Q: The target is a bacterial DUF4258 domain-containing protein: MGEIKAFKMTRERFEKLVNRLAADSSNITFINNCTHGDWERAVNYRQMLVCLQKGSVLSDPRWDEESQTHIGNMGRFHAGQDIVLEIALEKKQHLYVINVCQ

The starting binder is a nanobody: QVQLVETGGGLVQPGGSLRLSCTASGFTFSQYYMYWVRQAPGKGLEWLSGINYNGVVKSYARSVKGRFTISRDNAKNTLYLQMNSLQPDDTAVYFCVKASFSLEEKKVHYYWGQGTQVTVSS

The two are predicted to dock like this:
Amino acid sequence: MGEIKAFKMTRERFEKLVNRLAADSSNITFINNCTHGDWERAVNYRQMLVCLQKGSVLSDPRWDEESQTHIGNMGRFHAGQDIVLEIALEKKQHLYVINVCQ
Amino acid sequence: QVQLVETGGGLVQPGGSLRLSCTASGFTFSQYYMYWVRQAPGKGLEWLSGINYNGVVKSYARSVKGRFTISRDNAKNTLYLQMNSLQPDDTAVYFCVKASFSLEEKKVHYYWGQGTQVTVSS
Repeated sequence: MGEIKAFKMTRERFEKLVNRLAADSSNITFINNCTHGDWERAVNYRQMLVCLQKGSVLSDPRWDEESQTHIGNMGRFHAGQDIVLEIALEKKQHLYVINVCQ
Repeated sequence: QVQLVETGGGLVQPGGSLRLSCTASGFTFSQYYMYWVRQAPGKGLEWLSGINYNGVVKSYARSVKGRFTISRDNAKNTLYLQMNSLQPDDTAVYFCVKASFSLEEKKVHYYWGQGTQVTVSS
């Protein structure tokens, strides 16, 4: 294989990439129906942004064939405000928040 | 053709327990985040719980935390919701939901089962 595009995305590397990219909000897209669907969610954009910037990866990221992205979970458990995000990482350059849980 | 089929609903007395099952087909179940959502009579949809692809990450709405437990068996393509300490206001249709992210559309698509009725009544 000429390029190692599919080399393993570790928890540590995924976390560092997410933390780094989230320092600039232009690298982040929050999927609309993730935060404002027809069901109750009590998480605002600031909570999500802080989770991306300071949170930790909770499980091994995986390659998702449907979206062609690495997908992982970030969590931050702080001062009674627990938040877990599901994130798709496009080409190590852009973050999509595709699910939010509390 | 994503198919989600819920079973295990029924009539139960207050304080009782039920376990809902959702059998999935038409996609690689073990790769996707799954949800339980309910709709009580005359009310909107209420998100209850979610579980990531391998079951390590679980989340719950405050209204059910401590009483409901989400789980999955990827070998059986089945999602579960164990419901304990049921009360009349838990009466609802309960739905199994799959979320699929599309990078091209920059959108999450939701696929729903038909729902299973849970009625808590003395």

How does it sit on the target?

A: Each structure and effect here comes from computer prediction, and none has been confirmed by experiment. Numbering runs sequentially along each chain, with no antibody scheme.

In the binder's CDR1 loop, Tyr32 and Tyr35 hydrogen-bond to target Glu66 and Asn99, respectively. In CDR2, Tyr53 lies against target Arg62. In CDR3, Phe101, Leu103, Lys106 and Val108 cover a largely hydrophobic patch that includes target Ile31, Tyr96 and Ile98, while binder Tyr110 rests on target Asn33 and Trp39.

Q: The first trial is Ser100→Arg/Lys107→Glu, in CDR3. Is it worth synthesizing if my goal is tighter binding?

A: Probably not; predicted binding looks unchanged. Arg100 turns a glancing contact with target Glu66 into a salt bridge, while position 107 stays at the margin. Binder Trp47 leaves target Trp39, which may offset the new bridge. The starting design remains the incumbent, the best so far, on which the next trial builds.

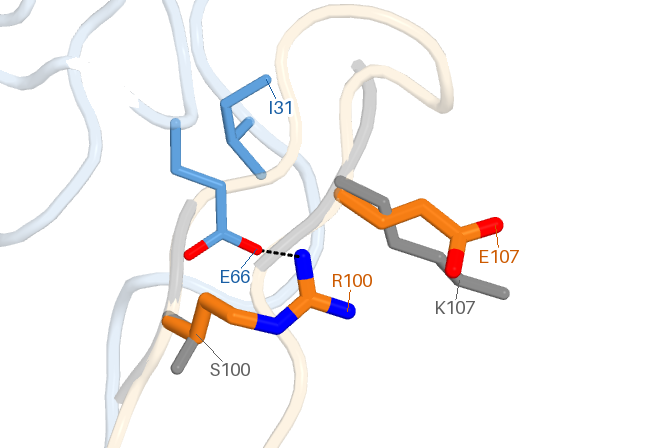
Ser100→Arg/Lys107→Glu, with old side chains in gray, new ones in orange, and target Ile31 and Glu66 in blue. Only one of the repeated predictions is pictured each time, with dashes for its possible hydrogen bonds; only those that persist from model to model count as bonds in the text.

Q: Is it true, as my colleague thinks, that Val56→Ser/Lys107→Glu binds more poorly than the incumbent?

A: No, it is predicted to bind more strongly, and both substitutions carry forward. Position 56, in CDR2, and position 107 only graze the target before and after. Elsewhere, binder Tyr110 gains packing and a hydrogen bond with target His36, so the benefit may be indirect. Neither substitution can take sole credit.

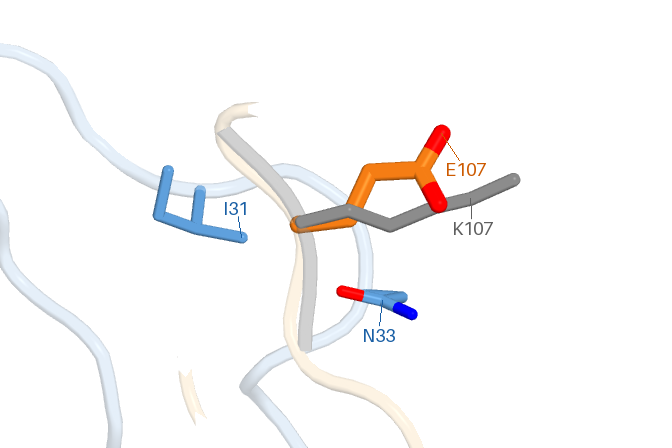
Lys107→Glu near target Ile31 and Asn33.

Q: How do you rate Lys106→Phe/Val108→Tyr, in CDR3?

A: Most likely very harmful, going by the prediction. The old side chains rest on target Tyr96 and Ile98, respectively, but the variant has no reliable placement. The rings may be too bulky here, though there are no trustworthy contacts to show it.

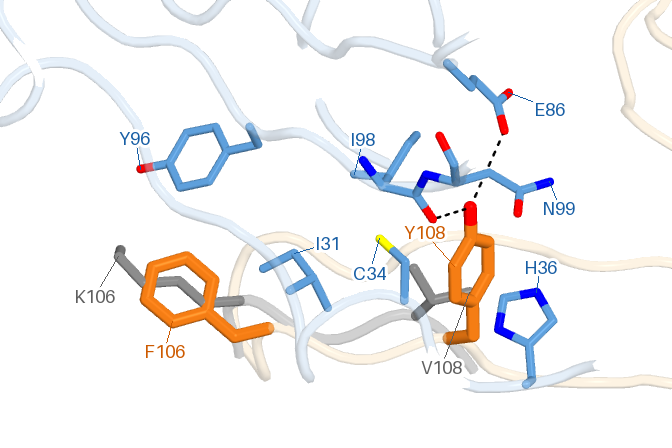
Lys106→Phe/Val108→Tyr with target Ile31, Tyr96 and Ile98.

Q: Would Val108→Thr/Tyr110→Glu be a gain or a loss?

A: A large predicted loss. Thr108 only skims target Ile98, where valine sits snugly, and Glu110 gives up tyrosine's packing and hydrogen bond with target His36. Making this stretch of CDR3 more polar probably leaves the target's hydrophobic surface poorly covered.

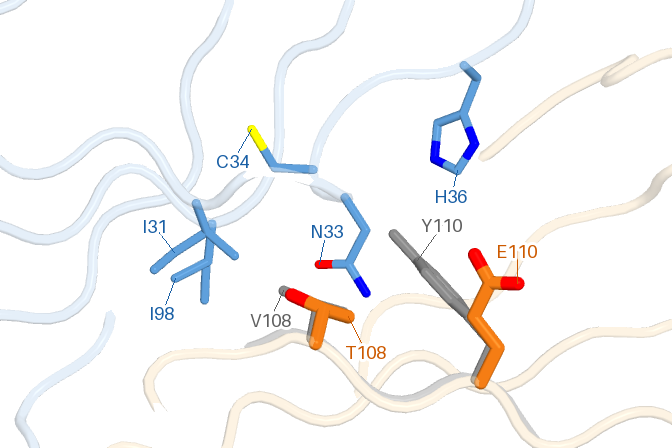
Val108→Thr/Tyr110→Glu with target Ile31, Asn33, His36 and Ile98.

Q: Does Asn52→Thr/Val57→His, in CDR2, hurt binding?

A: No, modelled binding is essentially unchanged, and the incumbent stays. Thr52 lacks asparagine's hydrogen bond to target Asn73, while His57 leans on target Val84 as valine does. This part of the loop seems fairly tolerant.

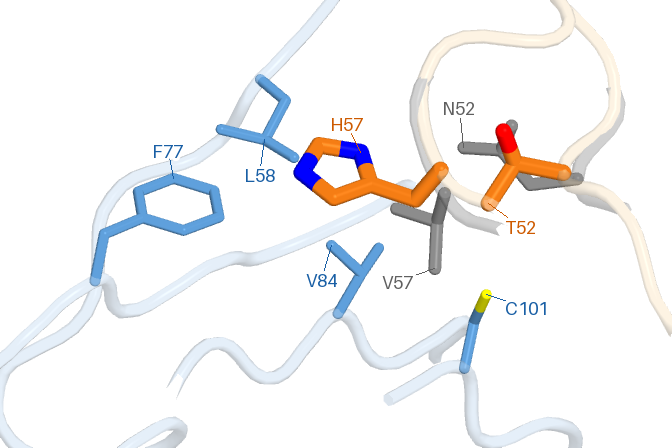
Asn52→Thr/Val57→His near target Leu58 and Val84, with the old binder laid onto the new pose.

Q: Is Phe101→Val/Val108→Tyr, in CDR3, worth making for tighter binding?

A: No, it is predicted to bind far worse. Binder Phe101 spans target Ser67, Ala88, Tyr96 and Ile98, and binder Val108 also meets that isoleucine. The variant cannot be placed with confidence, so its contacts offer no explanation. Removing a central ring may leave a gap, and Tyr108, shared by both unplaced variants, may crowd the patch.

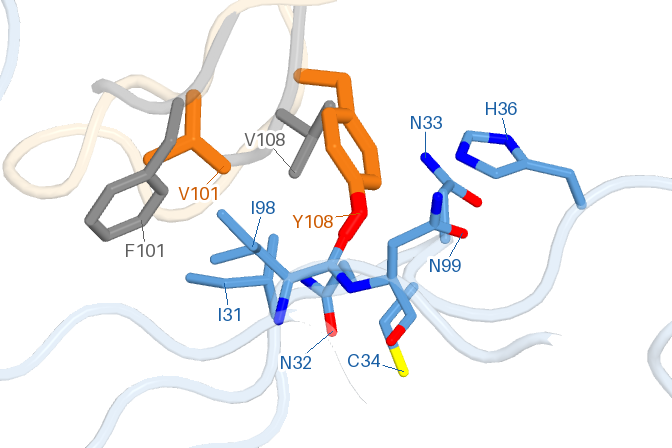
Phe101→Val/Val108→Tyr with target Ile31, Asn33 and Ile98.

Q: My colleague expects Ser59→Tyr, in CDR2, to weaken binding. Do you agree?

A: Yes, the prediction sides with your colleague. The binder's serine lightly touches target Trp39, Cys101 and Gln102. Tyrosine settles against target Cys101, but binder Tyr33 loses its own contact there, so the ring may simply displace a useful neighbor.

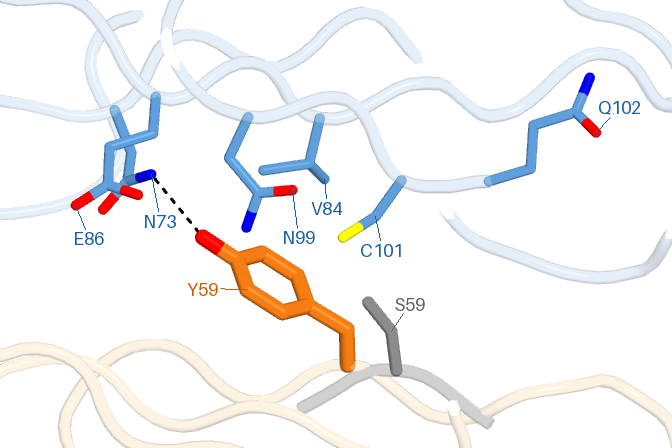
Ser59→Tyr near target Val84, Cys101 and Gln102.

Q: How would you rate Ser59→Tyr/Lys106→Leu?

A: Very harmful to predicted binding. Tyr59 again meets target Cys101, and Leu106 keeps lysine's contact with target Tyr96, but the whole binder shifts. Binder Tyr32 loses a hydrogen bond to target Asp64, and binder Tyr33 and Val57 come off target Cys101 and Val84, respectively. The drop exceeds that with Tyr59 alone, suggesting that leucine adds to the damage.

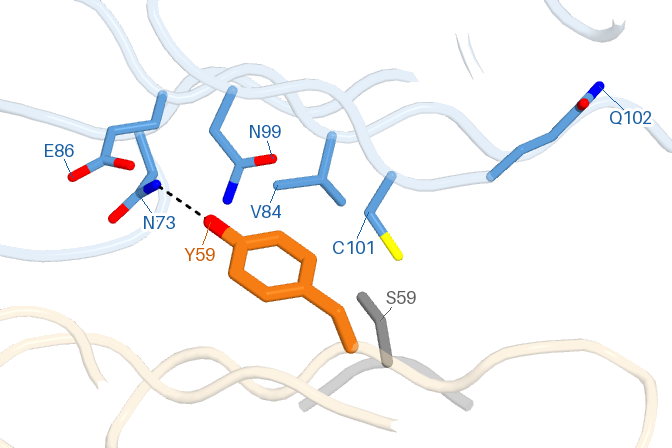
Ser59→Tyr with target Val84, Asn99 and Cys101.

Q: Would Val108→Ile be a gain or a loss?

A: A predicted gain, and it joins the incumbent. Where valine rests on target Ile98 alone, isoleucine also reaches target Ile31, Asn33 and Cys34, and its backbone hydrogen-bonds to that asparagine. One extra carbon apparently fills spare room while keeping the branched, hydrophobic character this patch suits. As the only substitution, it gets the credit.

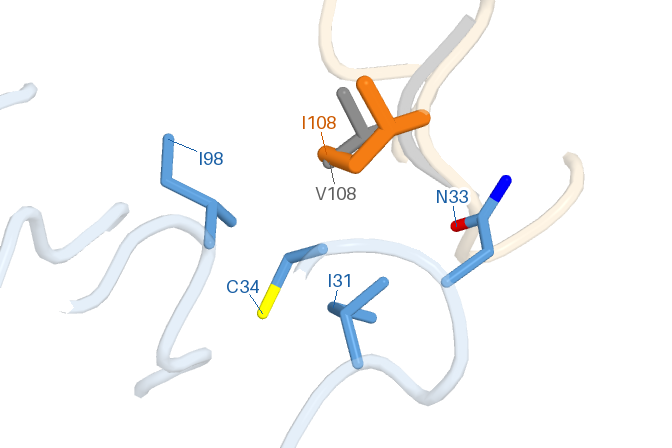
Val108→Ile among target Ile31, Asn33, Cys34 and Ile98.

Q: Does Tyr110→Phe hurt binding?

A: Yes, it hurts computed binding. The ring still lies against target His36, but the hydrogen bonds to that histidine and to the backbone of target Asn33 disappear. Since the two side chains differ only by a hydroxyl, those polar links probably matter beyond the ring's packing.

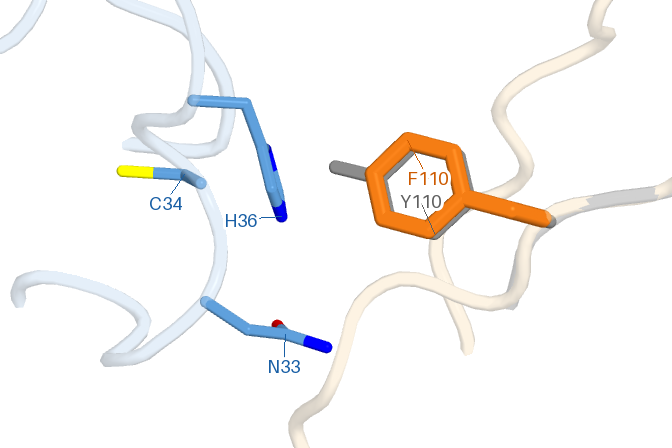
Tyr110→Phe beside target Asn33, Cys34 and His36.

Q: Is Phe27→Leu, in CDR1, worth synthesizing?

A: No, its expected binding is weaker. Phe27 only brushes target Glu66, and leucine makes no lasting contact. However, binder Tyr32 loses its hydrogen bond to target Asp64 and its packing on target Glu66, and binder Tyr33 leaves target Cys101. The phenylalanine may support the loop's shape from behind.

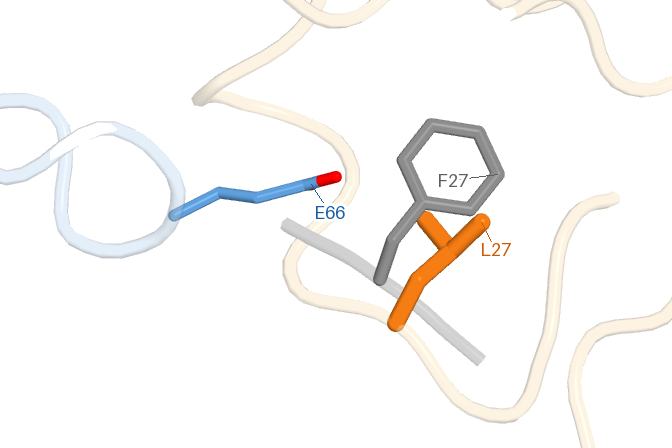
Phe27→Leu with target Glu66.

Q: My colleague thinks Tyr32→Ser/Asn54→Asp binds more poorly than the incumbent. Is that so?

A: No, modelled binding is stronger, and both substitutions are kept. Ser32 gives up tyrosine's hydrogen bonds to target Asp64 and Glu66. In CDR2, Asp54 just reaches target Ser59 and Asp60, where asparagine has no stable contact. Meanwhile, the backbone of binder Ser30 takes over from Gln31 in bonding to target Arg62, and binder Gln31 bonds to the backbone of target Trp63 and Glu65. A smaller residue at 32 may let CDR1 settle differently, but neither substitution is tested alone.

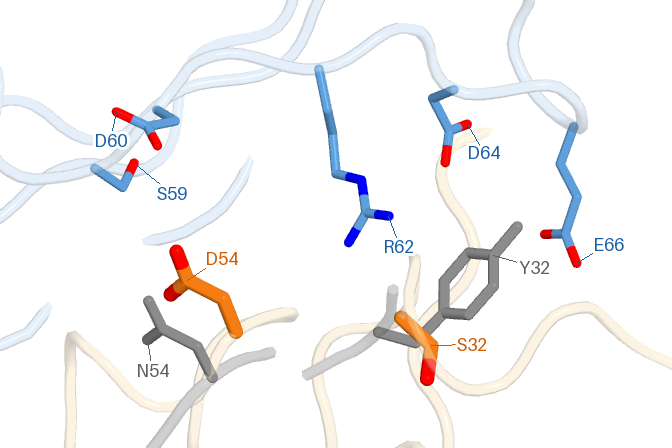
Tyr32→Ser/Asn54→Asp with target Ser59, Asp60, Arg62, Asp64 and Glu66.

Q: How do you rate Gln31→Tyr/Tyr53→Thr, in CDR1 and CDR2?

A: Very harmful, as predicted. Tyr31 stays against target Arg62 but lacks glutamine's bonds to the backbone of target Trp63 and Glu65. Binder Tyr53 nestles among target Ser59, Arg62, Ile71 and Glu86, hydrogen-bonding to that serine and to the nearby target backbone, whereas threonine merely grazes the arginine. It is probably too short for this site, though both substitutions may contribute.

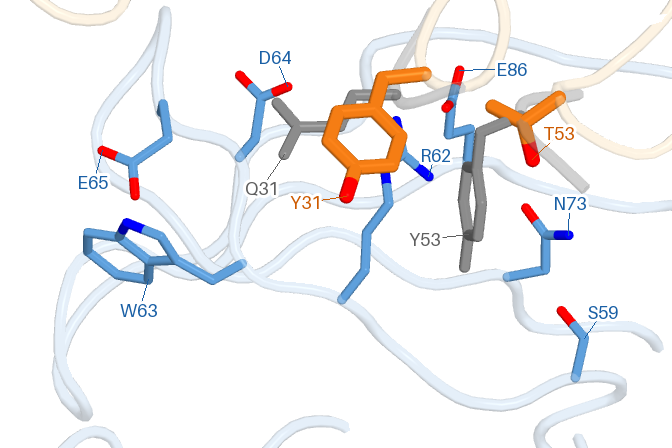
Gln31→Tyr/Tyr53→Thr with target Ser59, Arg62, Trp63, Glu65 and Glu86.

Q: Would Tyr53→Phe/Ile108→Trp be a gain or a loss?

A: A large computed loss. Phe53 keeps only the packing on target Arg62, with none of tyrosine's hydrogen bonds. Trp108 touches target Asn33 and Ile98 and bonds to the latter's backbone, but gives up target Ile31 and Cys34. The hydrogen bonds from binder Ser30 and Gln31 also go. The missing hydroxyl, the oversized ring or both could be responsible.

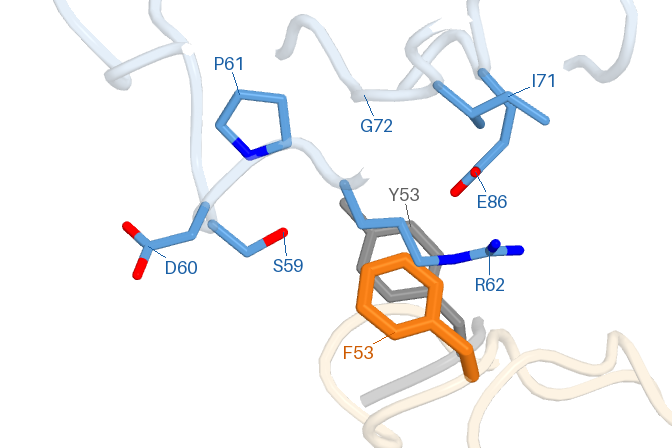
Tyr53→Phe among target Ser59, Asp60, Arg62, Ile71 and Glu86.

Q: Does Tyr33→Leu/Lys106→Trp, in CDR1 and CDR3, hurt binding?

A: Yes, predicted binding suffers badly. Leu33 still lies on target Glu86 and Asn99 but lacks tyrosine's hydrogen bond to the latter. Trp106, despite its size, hardly meets target Tyr96, where lysine rests. Lysine's slim, flexible chain may fit better there, although it is never replaced on its own.

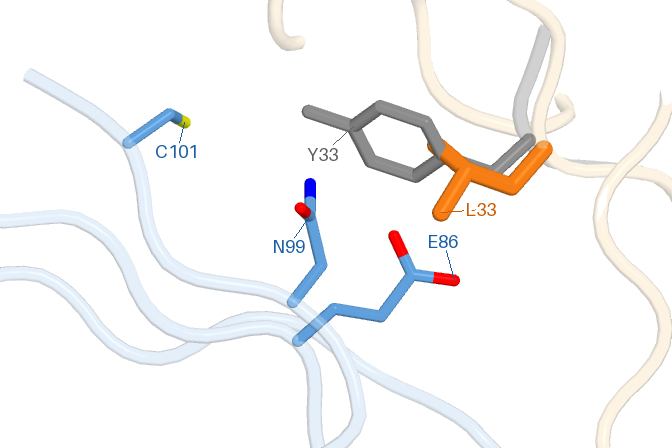
Tyr33→Leu beside target Glu86, Asn99 and Cys101.

Q: Is Leu103→Lys/Tyr110→Val, in CDR3, worth making?

A: No, it is expected to bind far worse. Lys103 keeps leucine's contacts with target Glu90 and Tyr96, adding a salt bridge to that glutamate and a hydrogen bond to the backbone of target Ser67. But Val110 scarcely reaches target His36 and loses tyrosine's hydrogen bonds, and several CDR1 bonds vanish too. Those losses probably outweigh whatever the bridge offers.

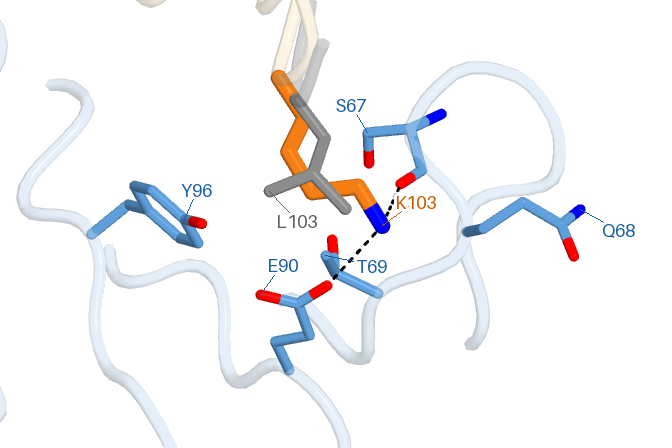
Leu103→Lys with target Ser67, Glu90 and Tyr96.

Q: My colleague suspects that Asp54→Gln/Tyr110→Ala binds more poorly. What is your opinion?

A: The prediction agrees, by a wide margin. Gln54 turns aspartate's light touch on target Ser59 and Asp60 into close packing, with hydrogen bonds to the latter. Ala110, however, has no lasting contact, leaving target Asn33 and His36 without their tyrosine partner. Again, new bonds elsewhere seem unable to make up for that ring and its hydroxyl.

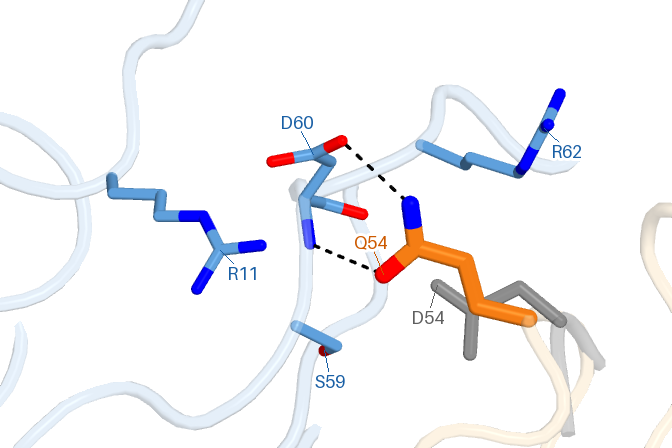
Asp54→Gln near target Ser59, Asp60 and Arg62.

Q: Which design comes out best overall?

A: The one carrying Tyr32→Ser/Asn54→Asp/Val56→Ser/Lys107→Glu/Val108→Ile. It is predicted to bind far better than the start, with a confidently modelled interface. Its sequence is: QVQLVETGGGLVQPGGSLRLSCTASGFTFSQSYMYWVRQAPGKGLEWLSGINYDGSVKSYARSVKGRFTISRDNAKNTLYLQMNSLQPDDTAVYFCVKASFSLEEKEIHYYWGQGTQVTVSS

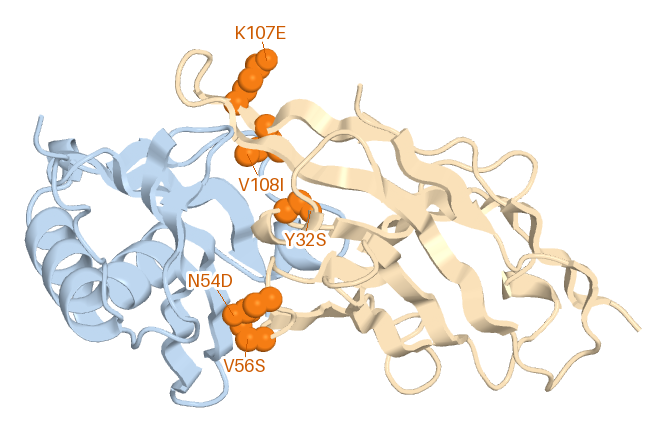
The whole final complex, with the target in pale blue, the binder in pale orange, and side chains that differ from the start as orange spheres.

Q: So what does this target want from a binder?

A: The predictions favor close hydrophobic cover of target Ile31, Tyr96 and Ile98, supplied by binder Phe101, Leu103, Ile108 and the long chain of Lys106. At 108, isoleucine does better than valine, while every variant with threonine or an aromatic ring there fares far worse, always alongside another substitution.

They also favor tyrosines that both pack and hydrogen-bond: binder Tyr110 at target Asn33 and His36, binder Tyr53 around target Ser59 and Arg62, and binder Tyr33 at target Asn99. The case is clearest at 110, where removing just the hydroxyl costs predicted binding. In CDR1, the favored arrangement keeps Phe27 and has Gln31 bonding to the target's backbone, with a small Ser32 that arrives together with Asp54 in CDR2.

They argue against tyrosine at binder position 59, against crowding the hydrophobic patch with extra rings, and against giving up an anchoring tyrosine for a new salt bridge or hydrogen bond elsewhere.